# Mutating an antibody Fv against a glutaredoxin family protein

The target was a glutaredoxin family protein from an unclassified Prochlorococcus, possibly a single domain of it.

Target sequence: MAAFSLVLYTRKGCCLCEGLEKKLRELKLNKVTPQLSLRVVDIDHQLTPADVRERYNLEVPVMCIGPSDSLHKLIPLPRVSPRLNGEGLLKWLQKTCLNALESF

Starting Fv, numbered sequentially along each chain: VH: EVQLVESGGGLVQPGGSLRLSCAASGFTLNEYSMHWVRQAPGKGLEWVASITVYLDSTSYADSVKGRFTISADTSKNTAYLQMNSLRAEDTAVYYCAREDDSVDTPHDGFDYWGQGTLVTVSS VL: DIQMTQSPSSLSASVGDRVTITCRASQSSTKLFAWYQQKPGKAPKLLIYSATTLQSGVPSRFSGSRSGTDFTLTISSLQPEDFATYYCQQFNIRTGLWTFGQGTKVEIK

Backbone model:
Amino acid sequence: MAAFSLVLYTRKGCCLCEGLEKKLRELKLNKVTPQLSLRVVDIDHQLTPADVRERYNLEVPVMCIGPSDSLHKLIPLPRVSPRLNGEGLLKWLQKTCLNALESF
Amino acid sequence: EVQLVESGGGLVQPGGSLRLSCAASGFTLNEYSMHWVRQAPGKGLEWVASITVYLDSTSYADSVKGRFTISADTSKNTAYLQMNSLRAEDTAVYYCAREDDSVDTPHDGFDYWGQGTLVTVSS
Amino acid sequence: DIQMTQSPSSLSASVGDRVTITCRASQSSTKLFAWYQQKPGKAPKLLIYSATTLQSGVPSRFSGSRSGTDFTLTISSLQPEDFATYYCQQFNIRTGLWTFGQGTKVEIK
């Protein structure tokens, strides 16, 4: 059971978003510390708040982290290099997520 | 302008069920996190449940987990608390409250509250 | 989960006094911390959020501060309308749970 969720804000037709989502789904996110689960949010969905859509309109993909049982408190993560994949991306995520939680 | 109005409270026997409603006006429900907070007579505040609609995220206090369900109907701009298997210790005034959870700056206060609805669980 | 120890449980003070209420969190050092005022028969009213930020419409005599796991609400010059019960609240970013302190009743002499 993952303690935290990695929230990925996306938009249909965004090639960088699709690439990052694919990489994330191939990772063993539930086997790292902190344990992560992936949650994908389409910023154009009818229920997505207007301020979320406006903020991320030109910024997607955006990643945030929050407790899996209460996602209303999300901490934004730094932008990831599109060159990272596999183990490099996983290590980057572990360090970045722990850093975000410690600095909060 | 912002208003939250709770309804659905009343007297119920132990083991019974009750559904509370929180009608919101002056803002769109899916733009904020919504919370239920209860206060037993003469006692302090206890957080009960939360919902953030667009994230499909709900959370519950351990004391109510498995018995209570928070939900929302965005077409009616209303949040609900379904309370099942009620116990005497669930007797309280139940408030709904709003939290501004803007994406850039974490906000950690409940800025608007309803006036509450009383739930009494007794034989 | 996280325990919130609020002190004192009650106090009596005169108009014009400086009043200090403290909450200690057992393990948290986050800024996700709020203070509320509640008068009898009324819903709570948000005073301070993010440990130190004054909510809009709240008089400037109210202030919040943080030192480590100790959070303090200060009323610089108590007014008759400040008779109420005060609650602290914390969100645990690691568990997703909200916790209120047990309350402090402020009585005006």
């Amino acid at each position: 059971m993952a303690a935290f969720s990695l929230v990925l804000y996306t938009r249909k037709g965004c090639c960088l978003c699709e690439g990052l989502e694919k990489k994330l789904r191939e990772l063993k996110l539930n086997k790292v510390t902190p344990q992560l689960s992936l949650r994908v949010v389409d910023i154009d969905h009818q229920l997505t708040p207007a301020d979320v859509r406006e903020r991320y309109n030109l910024e997607v993909p955006v990643m945030c982290i929050g407790p899996s049982d209460s996602l209303h408190k999300l901490i934004p993560l730094p932008r990831v290099s599109p060159r990272l994949n596999g183990e490099g991306l996983l290590k980057w995520l572990q360090k970045t997520c722990l850093n975000a939680l410690e600095s909060f | 302008e912002v208003q939250l109005v709770e309804s659905g409270g009343g007297l119920v026997q132990p083991g019974g069920s009750l559904r509370l409603s929180c009608a919101a006006s002056g803002f769109t429900l899916n733009e904020y996190s919504m919370h239920w907070v209860r206060q037993a007579p003469g006692k302090g505040l206890e957080w009960v449940a939360s919902i953030t609609v667009y994230l499909d995220s709900t959370s519950y206090a351990d004391s109510v987990k498995g018995r209570f369900t928070i939900s929302a109907d965005t077409s009616k701009n209303t949040a609900y608390l379904q309370m099942n298997s009620l116990r005497a210790e669930d007797t309280a005034v139940y408030y709904c409250a709003r939290e501004d959870d803007s994406v850039d700056t974490p906000h950690d206060g409940f800025d608007y509250w309803g006036q509450g609805t009383l739930v009494t669980v007794s034989s | 989960d996280i325990q919130m120890t609020q002190s004192p449980s009650s106090l009596s003070a005169s108009v014009g006094d400086r009043v200090t209420i403290t909450c200690r969190a057992s393990q948290s050092s986050t800024k996700l911390f709020a203070w509320y005022q509640q008068k009898p028969g009324k819903a709570p009213k948000l005073l301070i959020y993010s440990a130190t930020t004054l909510q809009s419409g709240v008089p400037s005599r109210f202030s919040g501060s943080r030192s480590g796991t100790d959070f303090t609400l200060t009323i610089s010059s108590l007014q008759p309308e400040d008779f109420a019960t005060y609650y602290c609240q914390q969100f645990n970013i690691r568990t997703g749970l909200w916790t209120f302190g047990q309350g402090t009743k402020v009585e005006i002499k």

All structures and binding outcomes here were computed, and none was measured.

## 1. Heavy-chain L55N

Heavy-chain L55N underperformed the starting design severely in silico. In CDR-H2, the leucine had rested against target L71 and hydrogen-bonded to target R39 through its backbone. With asparagine, the complex could not be modelled reliably. Since either residue can offer a backbone hydrogen bond, the lost hydrophobic side chain was the likelier cause.

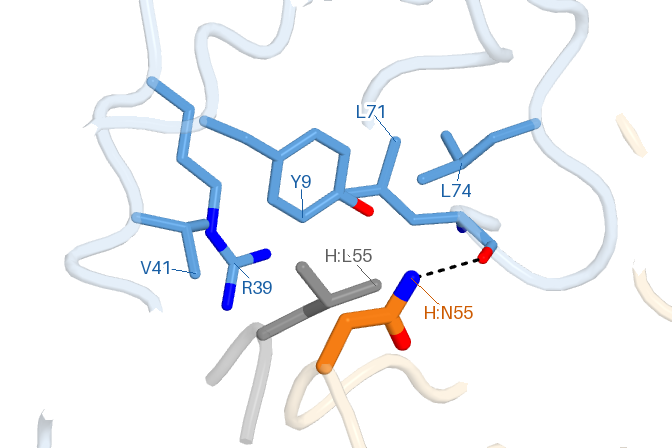
Heavy-chain L55N near target R39 and L71, with the old side chain gray, the new one orange and target residues blue. Each close-up shows one of several predicted models, with close polar atoms joined by dashes; the text follows the consensus of the predictions, so the two can differ.

## 2. Light-chain I93L

Light-chain I93L, in CDR-L3, was computed to be unfavorable, and the starting design remained the running best. Both side chains lay against target P67, I75 and F104, so the contacts did not explain the difference. Isoleucine branches closer to the backbone and may have fitted this nonpolar patch better.

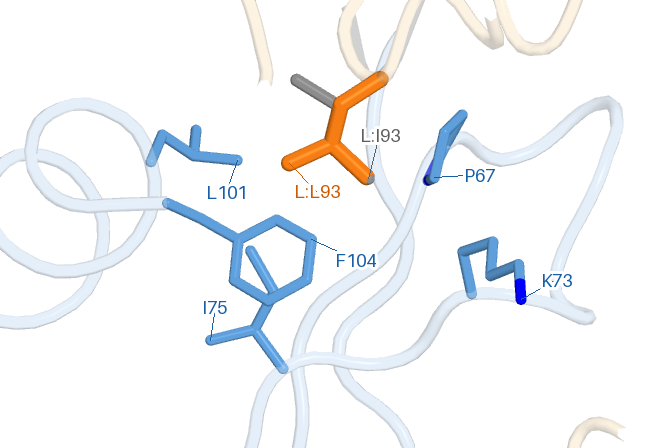
Light-chain I93L beside target P67, I75 and F104.

## 3. Heavy-chain D56S + light-chain T30V + G96L

The combination of heavy-chain D56S with light-chain T30V + G96L was computed to be highly unfavorable. The original residues had only grazed the target: D56 at R39, T30 at F104, and G96 at P67 and S70. The mutant gave no dependable binding geometry. Leucine may have crowded a turn suited to glycine, but no mutation was tested alone.

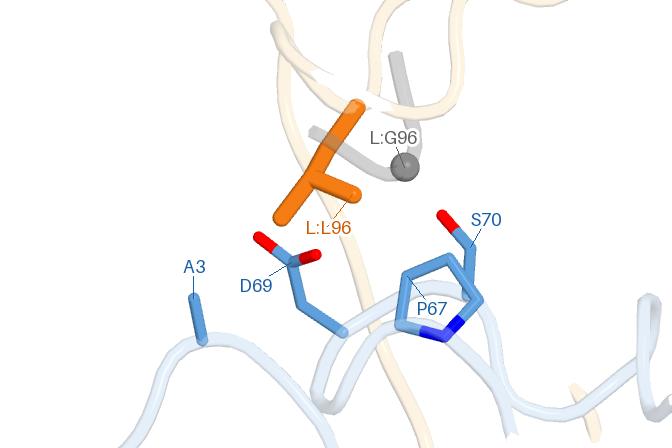
Light-chain G96L near target P67, D69 and S70.

## 4. Heavy-chain L55S + P106A

Heavy-chain L55S + P106A fell far short of the running best in silico. L55 had covered target L71, and P106 in CDR-H3 had met target F104. After both were shortened, the Fv could not be placed with confidence. This agreed with a need for a hydrophobic residue at heavy-chain 55, although P106A may have contributed.

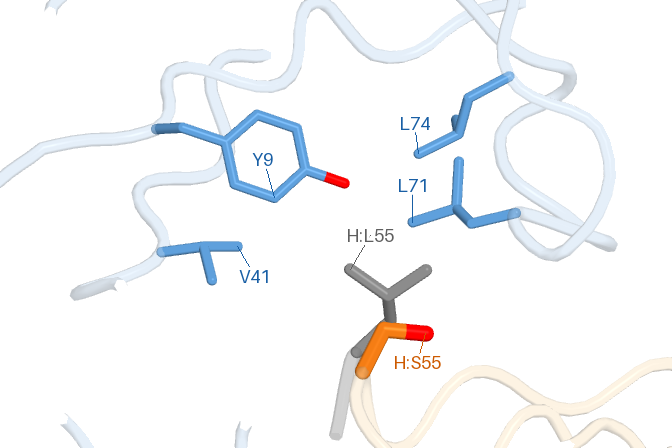
Heavy-chain L55S near target L71 and L74, with the variant laid onto the earlier design's pose.

## 5. Heavy-chain Y54F

For heavy-chain Y54F, the computed effect was strongly unfavorable. This CDR-H2 tyrosine had hydrogen-bonded to target Y9 while nestling against target V41, L47, T48 and P49. Phenylalanine lacks only the hydroxyl, yet no trustworthy complex emerged, suggesting that the bond to Y9 helped anchor the ring.

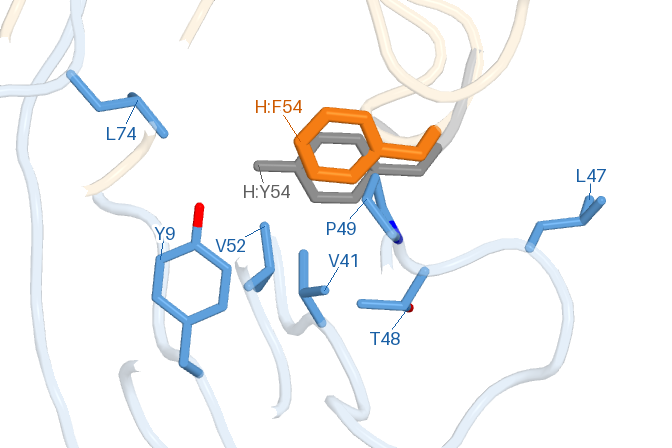
Heavy-chain Y54F among target Y9, V41, L47, T48 and P49.

## 6. Light-chain F91Y

Light-chain F91Y outperformed the starting design in silico and became the running best. In CDR-L3, phenylalanine had sat against target S70, H72 and K73. Tyrosine kept the contacts with H72 and K73 and hydrogen-bonded to S70, while light-chain W98 lost its hydrogen bond to H72. A hydroxyl plausibly suited the polar surroundings of this target loop.

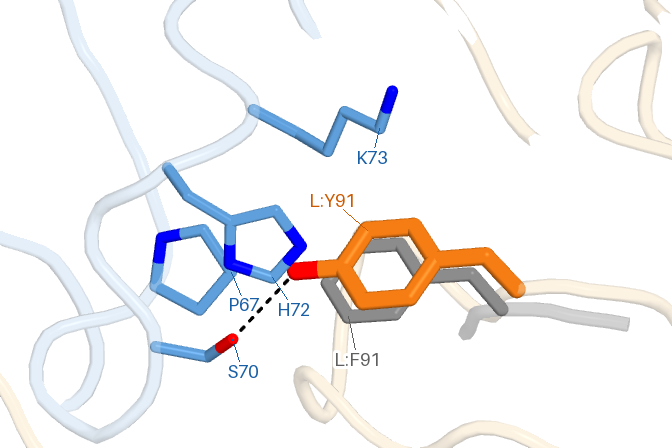
Light-chain F91Y beside target S70, H72 and K73.

## 7. Heavy-chain N30S + D101N

Heavy-chain N30S + D101N was computed to be favorable, and both mutations entered the running best. In CDR-H1, N30 had hydrogen-bonded to the backbone of target L47, whereas serine only brushed L47 and P49. In CDR-H3, neutral N101 settled against target H72, which aspartate had scarcely reached.

Heavy-chain S33 and T52 gained hydrogen bonds to H72, while light-chain Y91 lost its bond to target S70. The reorganization around H72 may have helped, but neither mutation could be credited alone.

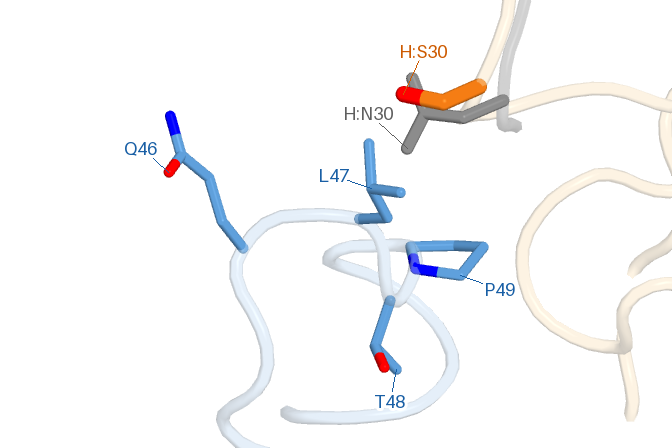
Heavy-chain N30S near target L47 and P49.

## 8. Heavy-chain D100N

In silico, heavy-chain D100N underperformed by a wide margin. Aspartate and asparagine both made only slight contact with target K73, so the contacts left the result unexplained. The charge may have attracted that lysine from a distance or supported the shape of CDR-H3.

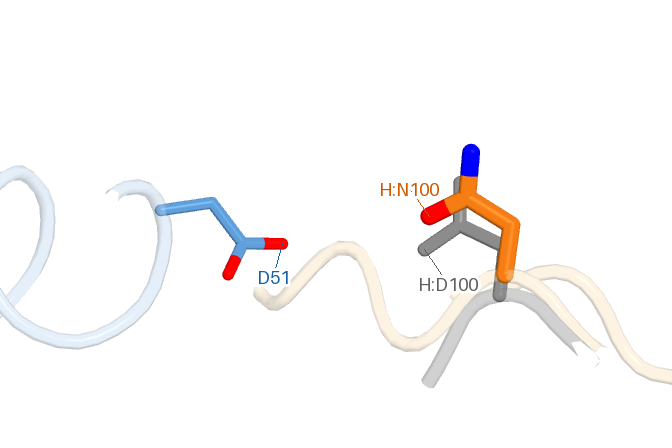
Heavy-chain D100N near target D51.

## 9. Heavy-chain E31L + light-chain I93V

Pairing heavy-chain E31L with light-chain I93V was computed to be very unfavorable. E31 had lain against target P49 and hydrogen-bonded to the backbone of A50. Leucine, whose side chain cannot form that bond, met the acidic target D51 instead. On the light chain, I93 had reached target K73, I75 and F104, but the shorter valine retained only I75. Either loss could have mattered.

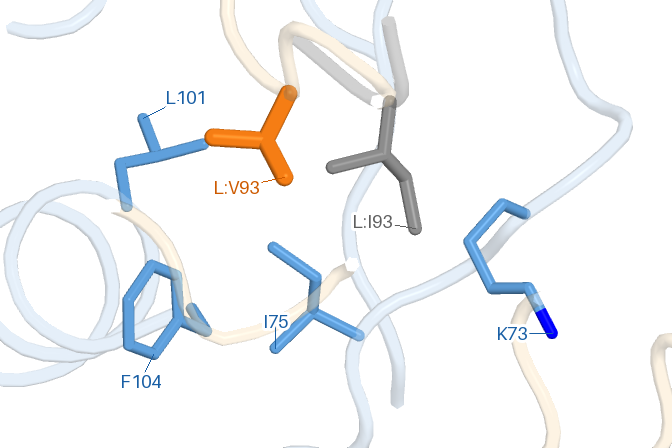
Light-chain I93V beside target K73, I75 and F104.

## 10. Heavy-chain V103D

Heavy-chain V103D greatly underperformed the running best in silico. In CDR-H3, valine had fitted against V52, R55 and Y56 of a target helix. Aspartate kept only a glancing contact with R55, and several hydrogen bonds to target H72 disappeared. Despite the nearby arginine, this site seemed to call for a nonpolar side chain.

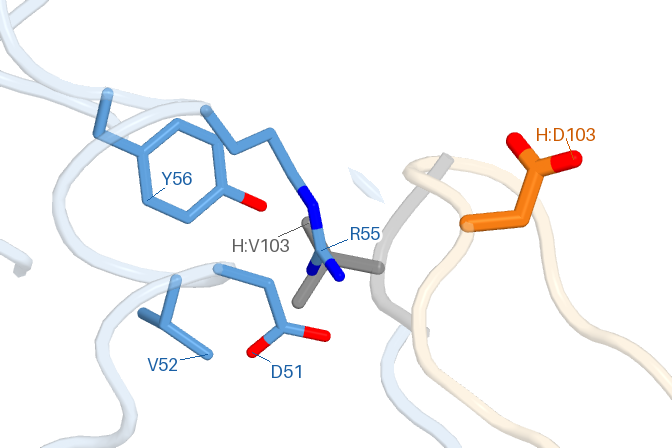
Heavy-chain V103D near target D51, V52, R55 and Y56.

## 11. Heavy-chain Y54M

The computed effect of heavy-chain Y54M was deeply unfavorable. In the running best, the tyrosine hydrogen-bonded to target Y9 and was surrounded by Y9, V41, T48, P49 and V52. Methionine yielded no credible model of the complex. As with phenylalanine, hydrophobic bulk was apparently not enough.

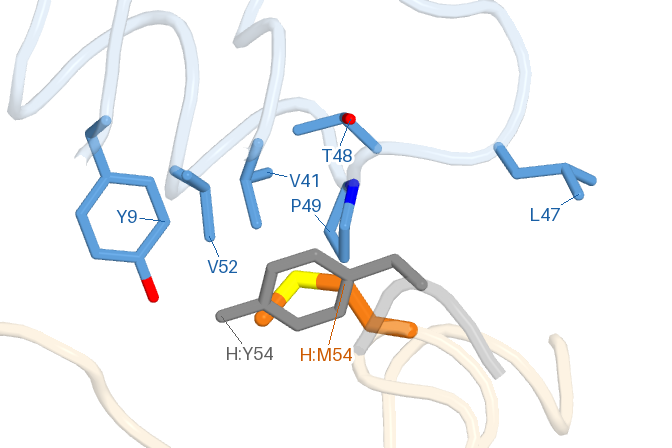
Heavy-chain Y54M among target Y9, V41, T48, P49 and V52.

## 12. Heavy-chain S30G + D108N + light-chain L32F

Heavy-chain S30G + D108N with light-chain L32F underperformed badly in silico. Heavy-chain 30 stayed at the fringe of target L47, and 108 at the fringe of target K73. Light-chain F32 met target K73 and F104, as leucine had. Elsewhere, heavy-chain V103 lost contact with target R55, and the hydrogen bonds around target H72 shifted. These changes did not single out a cause.

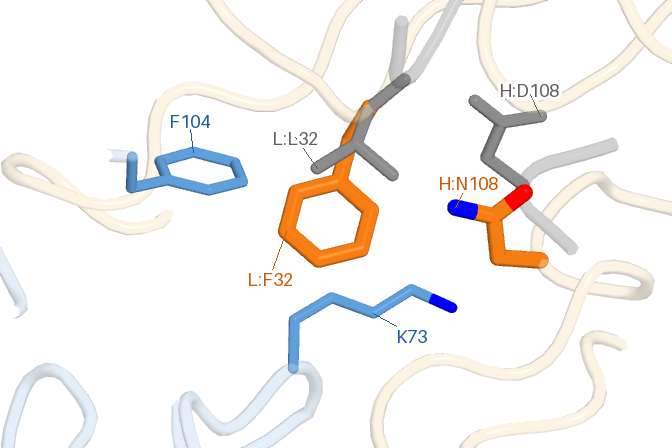
Light-chain L32F and heavy-chain D108N near target K73 and F104.

## 13. Heavy-chain S30N + light-chain T30S + W98L

Heavy-chain S30N with light-chain T30S + W98L was computed to be about neutral, so the running best stood. Restoring asparagine recovered the hydrogen bond to the backbone of target L47, and light-chain S30 made fuller contact with target F104. Light-chain L98 largely gave up the tryptophan's contact with target H72, which also lost hydrogen bonds from heavy-chain S33, T52 and E99. Gains and losses may have cancelled.

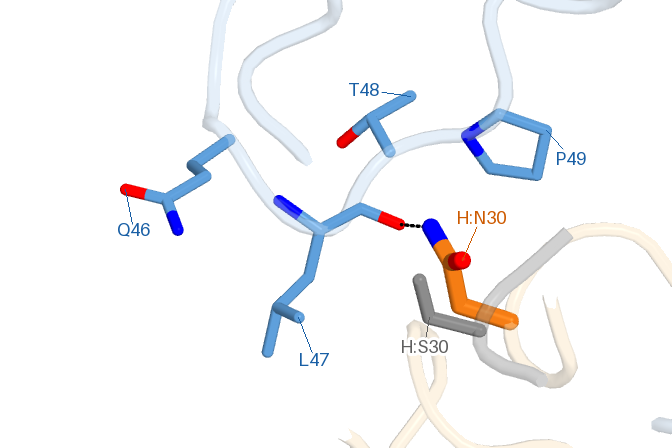
Heavy-chain S30N near target L47 and P49.

## 14. Heavy-chain D56E + T105I + P106F

Heavy-chain D56E + T105I + P106F outperformed the running best in silico and replaced it. Position 56 remained marginal to target R39. In CDR-H3, T105 and P106 had no consistent target contact in the preceding running best, but I105 now lay against target K73, L74 and F104, and F106 also met F104.

Meanwhile, heavy-chain D104 lost its salt bridge to target R55, and light-chain W98 left target H72. The added hydrophobic burial probably outweighed these losses, though the mutations were not separated.

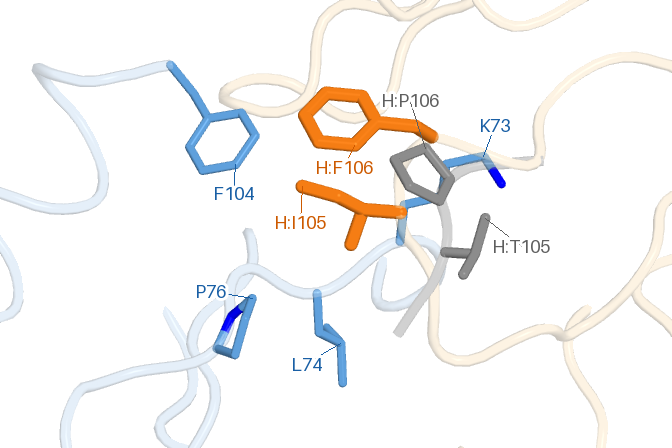
Heavy-chain T105I + P106F beside target K73, L74 and F104, with the old binder laid onto the new pose.

## 15. Heavy-chain E31H + I105E + light-chain T30I

Together, heavy-chain E31H + I105E and light-chain T30I were computed to be unfavorable. H31 stayed against target P49 but lacked the glutamate's hydrogen bond to target A50. E105 lost the isoleucine's contacts with target K73, L74 and F104, and light-chain I30 touched F104 less than threonine had. Putting a charge on a largely nonpolar patch was one plausible cost among several.

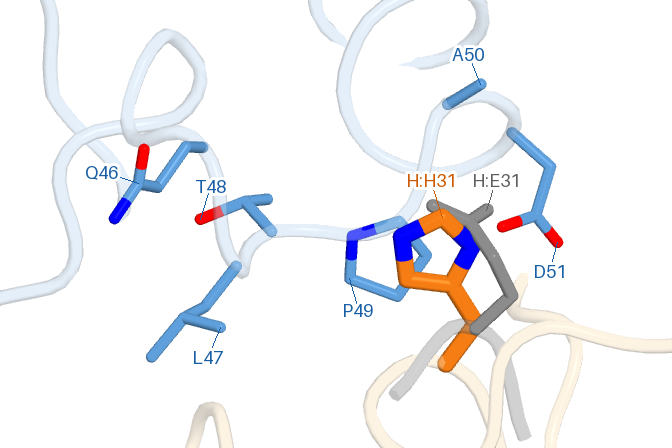
Heavy-chain E31H near target P49, A50 and D51.

## 16. Heavy-chain Y54S

Heavy-chain Y54S trailed far behind the running best in silico. Serine kept only the contact with target P49, losing Y9, V41, T48 and V52. Taken with the phenylalanine and methionine designs, this suggested that the site needed both the ring and a hydroxyl held far enough out to reach Y9.

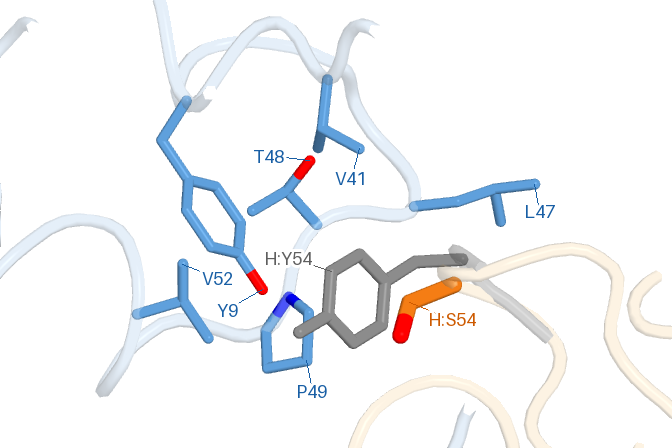
Heavy-chain Y54S among target Y9, V41, T48, P49 and V52.

## 17. Heavy-chain D108S + light-chain T30S + W98L

Heavy-chain D108S with light-chain T30S + W98L performed on a par with the running best in silico and was not carried forward. Heavy-chain 108 still only skimmed target K73. Light-chain S30 loosened the contact with target F104, and L98 lost the tryptophan's contact with K73, while heavy-chain I105 gained target I75.

The hydrogen bonds from heavy-chain S33 and E99 to target H72 vanished here, as in both the other neutral design and several unfavorable ones. Their loss alone was therefore a poor guide to outcome.

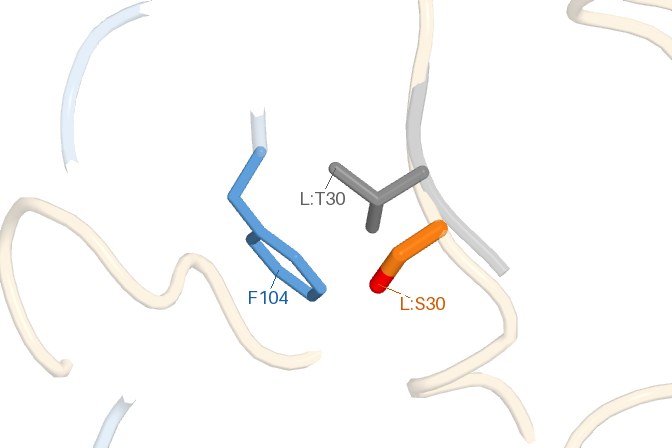
Light-chain T30S near target F104.

## The best design and what the target favors

Design 14 was the best overall. It carried heavy-chain N30S + D56E + D101N + T105I + P106F and light-chain F91Y, far outperformed the starting design in silico, and had a confidently predicted interface.

Its sequence: VH: EVQLVESGGGLVQPGGSLRLSCAASGFTLSEYSMHWVRQAPGKGLEWVASITVYLESTSYADSVKGRFTISADTSKNTAYLQMNSLRAEDTAVYYCAREDNSVDIFHDGFDYWGQGTLVTVSS VL: DIQMTQSPSSLSASVGDRVTITCRASQSSTKLFAWYQQKPGKAPKLLIYSATTLQSGVPSRFSGSRSGTDFTLTISSLQPEDFATYYCQQYNIRTGLWTFGQGTKVEIK

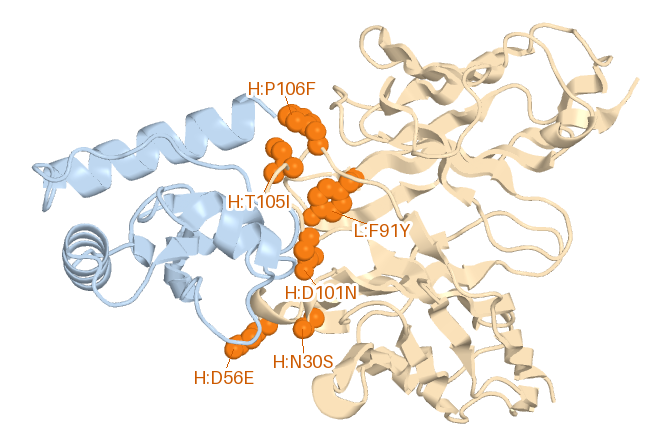
The whole final complex, with the target pale blue, the binder pale orange and side chains that differ from the start as orange spheres.

The predictions favored tyrosine at heavy-chain 54, bonded to target Y9, and hydrophobic side chains at heavy-chain 55 and 103, against target L71 and the V52, R55 and Y56 surface respectively. Around target I75 and F104, they favored isoleucine at light-chain 93 and, on evidence from combined mutations, large nonpolar residues at heavy-chain 105 and 106.

The target loop from S70 to K73 suited partners with polar groups, including tyrosine at light-chain 91 and heavy-chain E99, which formed a salt bridge with K73. Aspartate was preferred to asparagine at heavy-chain 100, even though it lay near the like-charged target D51 in the final model. Glutamate at heavy-chain 31 also appeared useful, though it was never changed alone.

Light-chain 30 and 98 and heavy-chain 108 tolerated some substitutions in combination. The changes to avoid, by these predictions, were replacing heavy-chain Y54, neutralizing heavy-chain D100, reshaping light-chain I93, and putting polar or charged side chains on the hydrophobic contacts at heavy-chain 55, 103 and probably 105.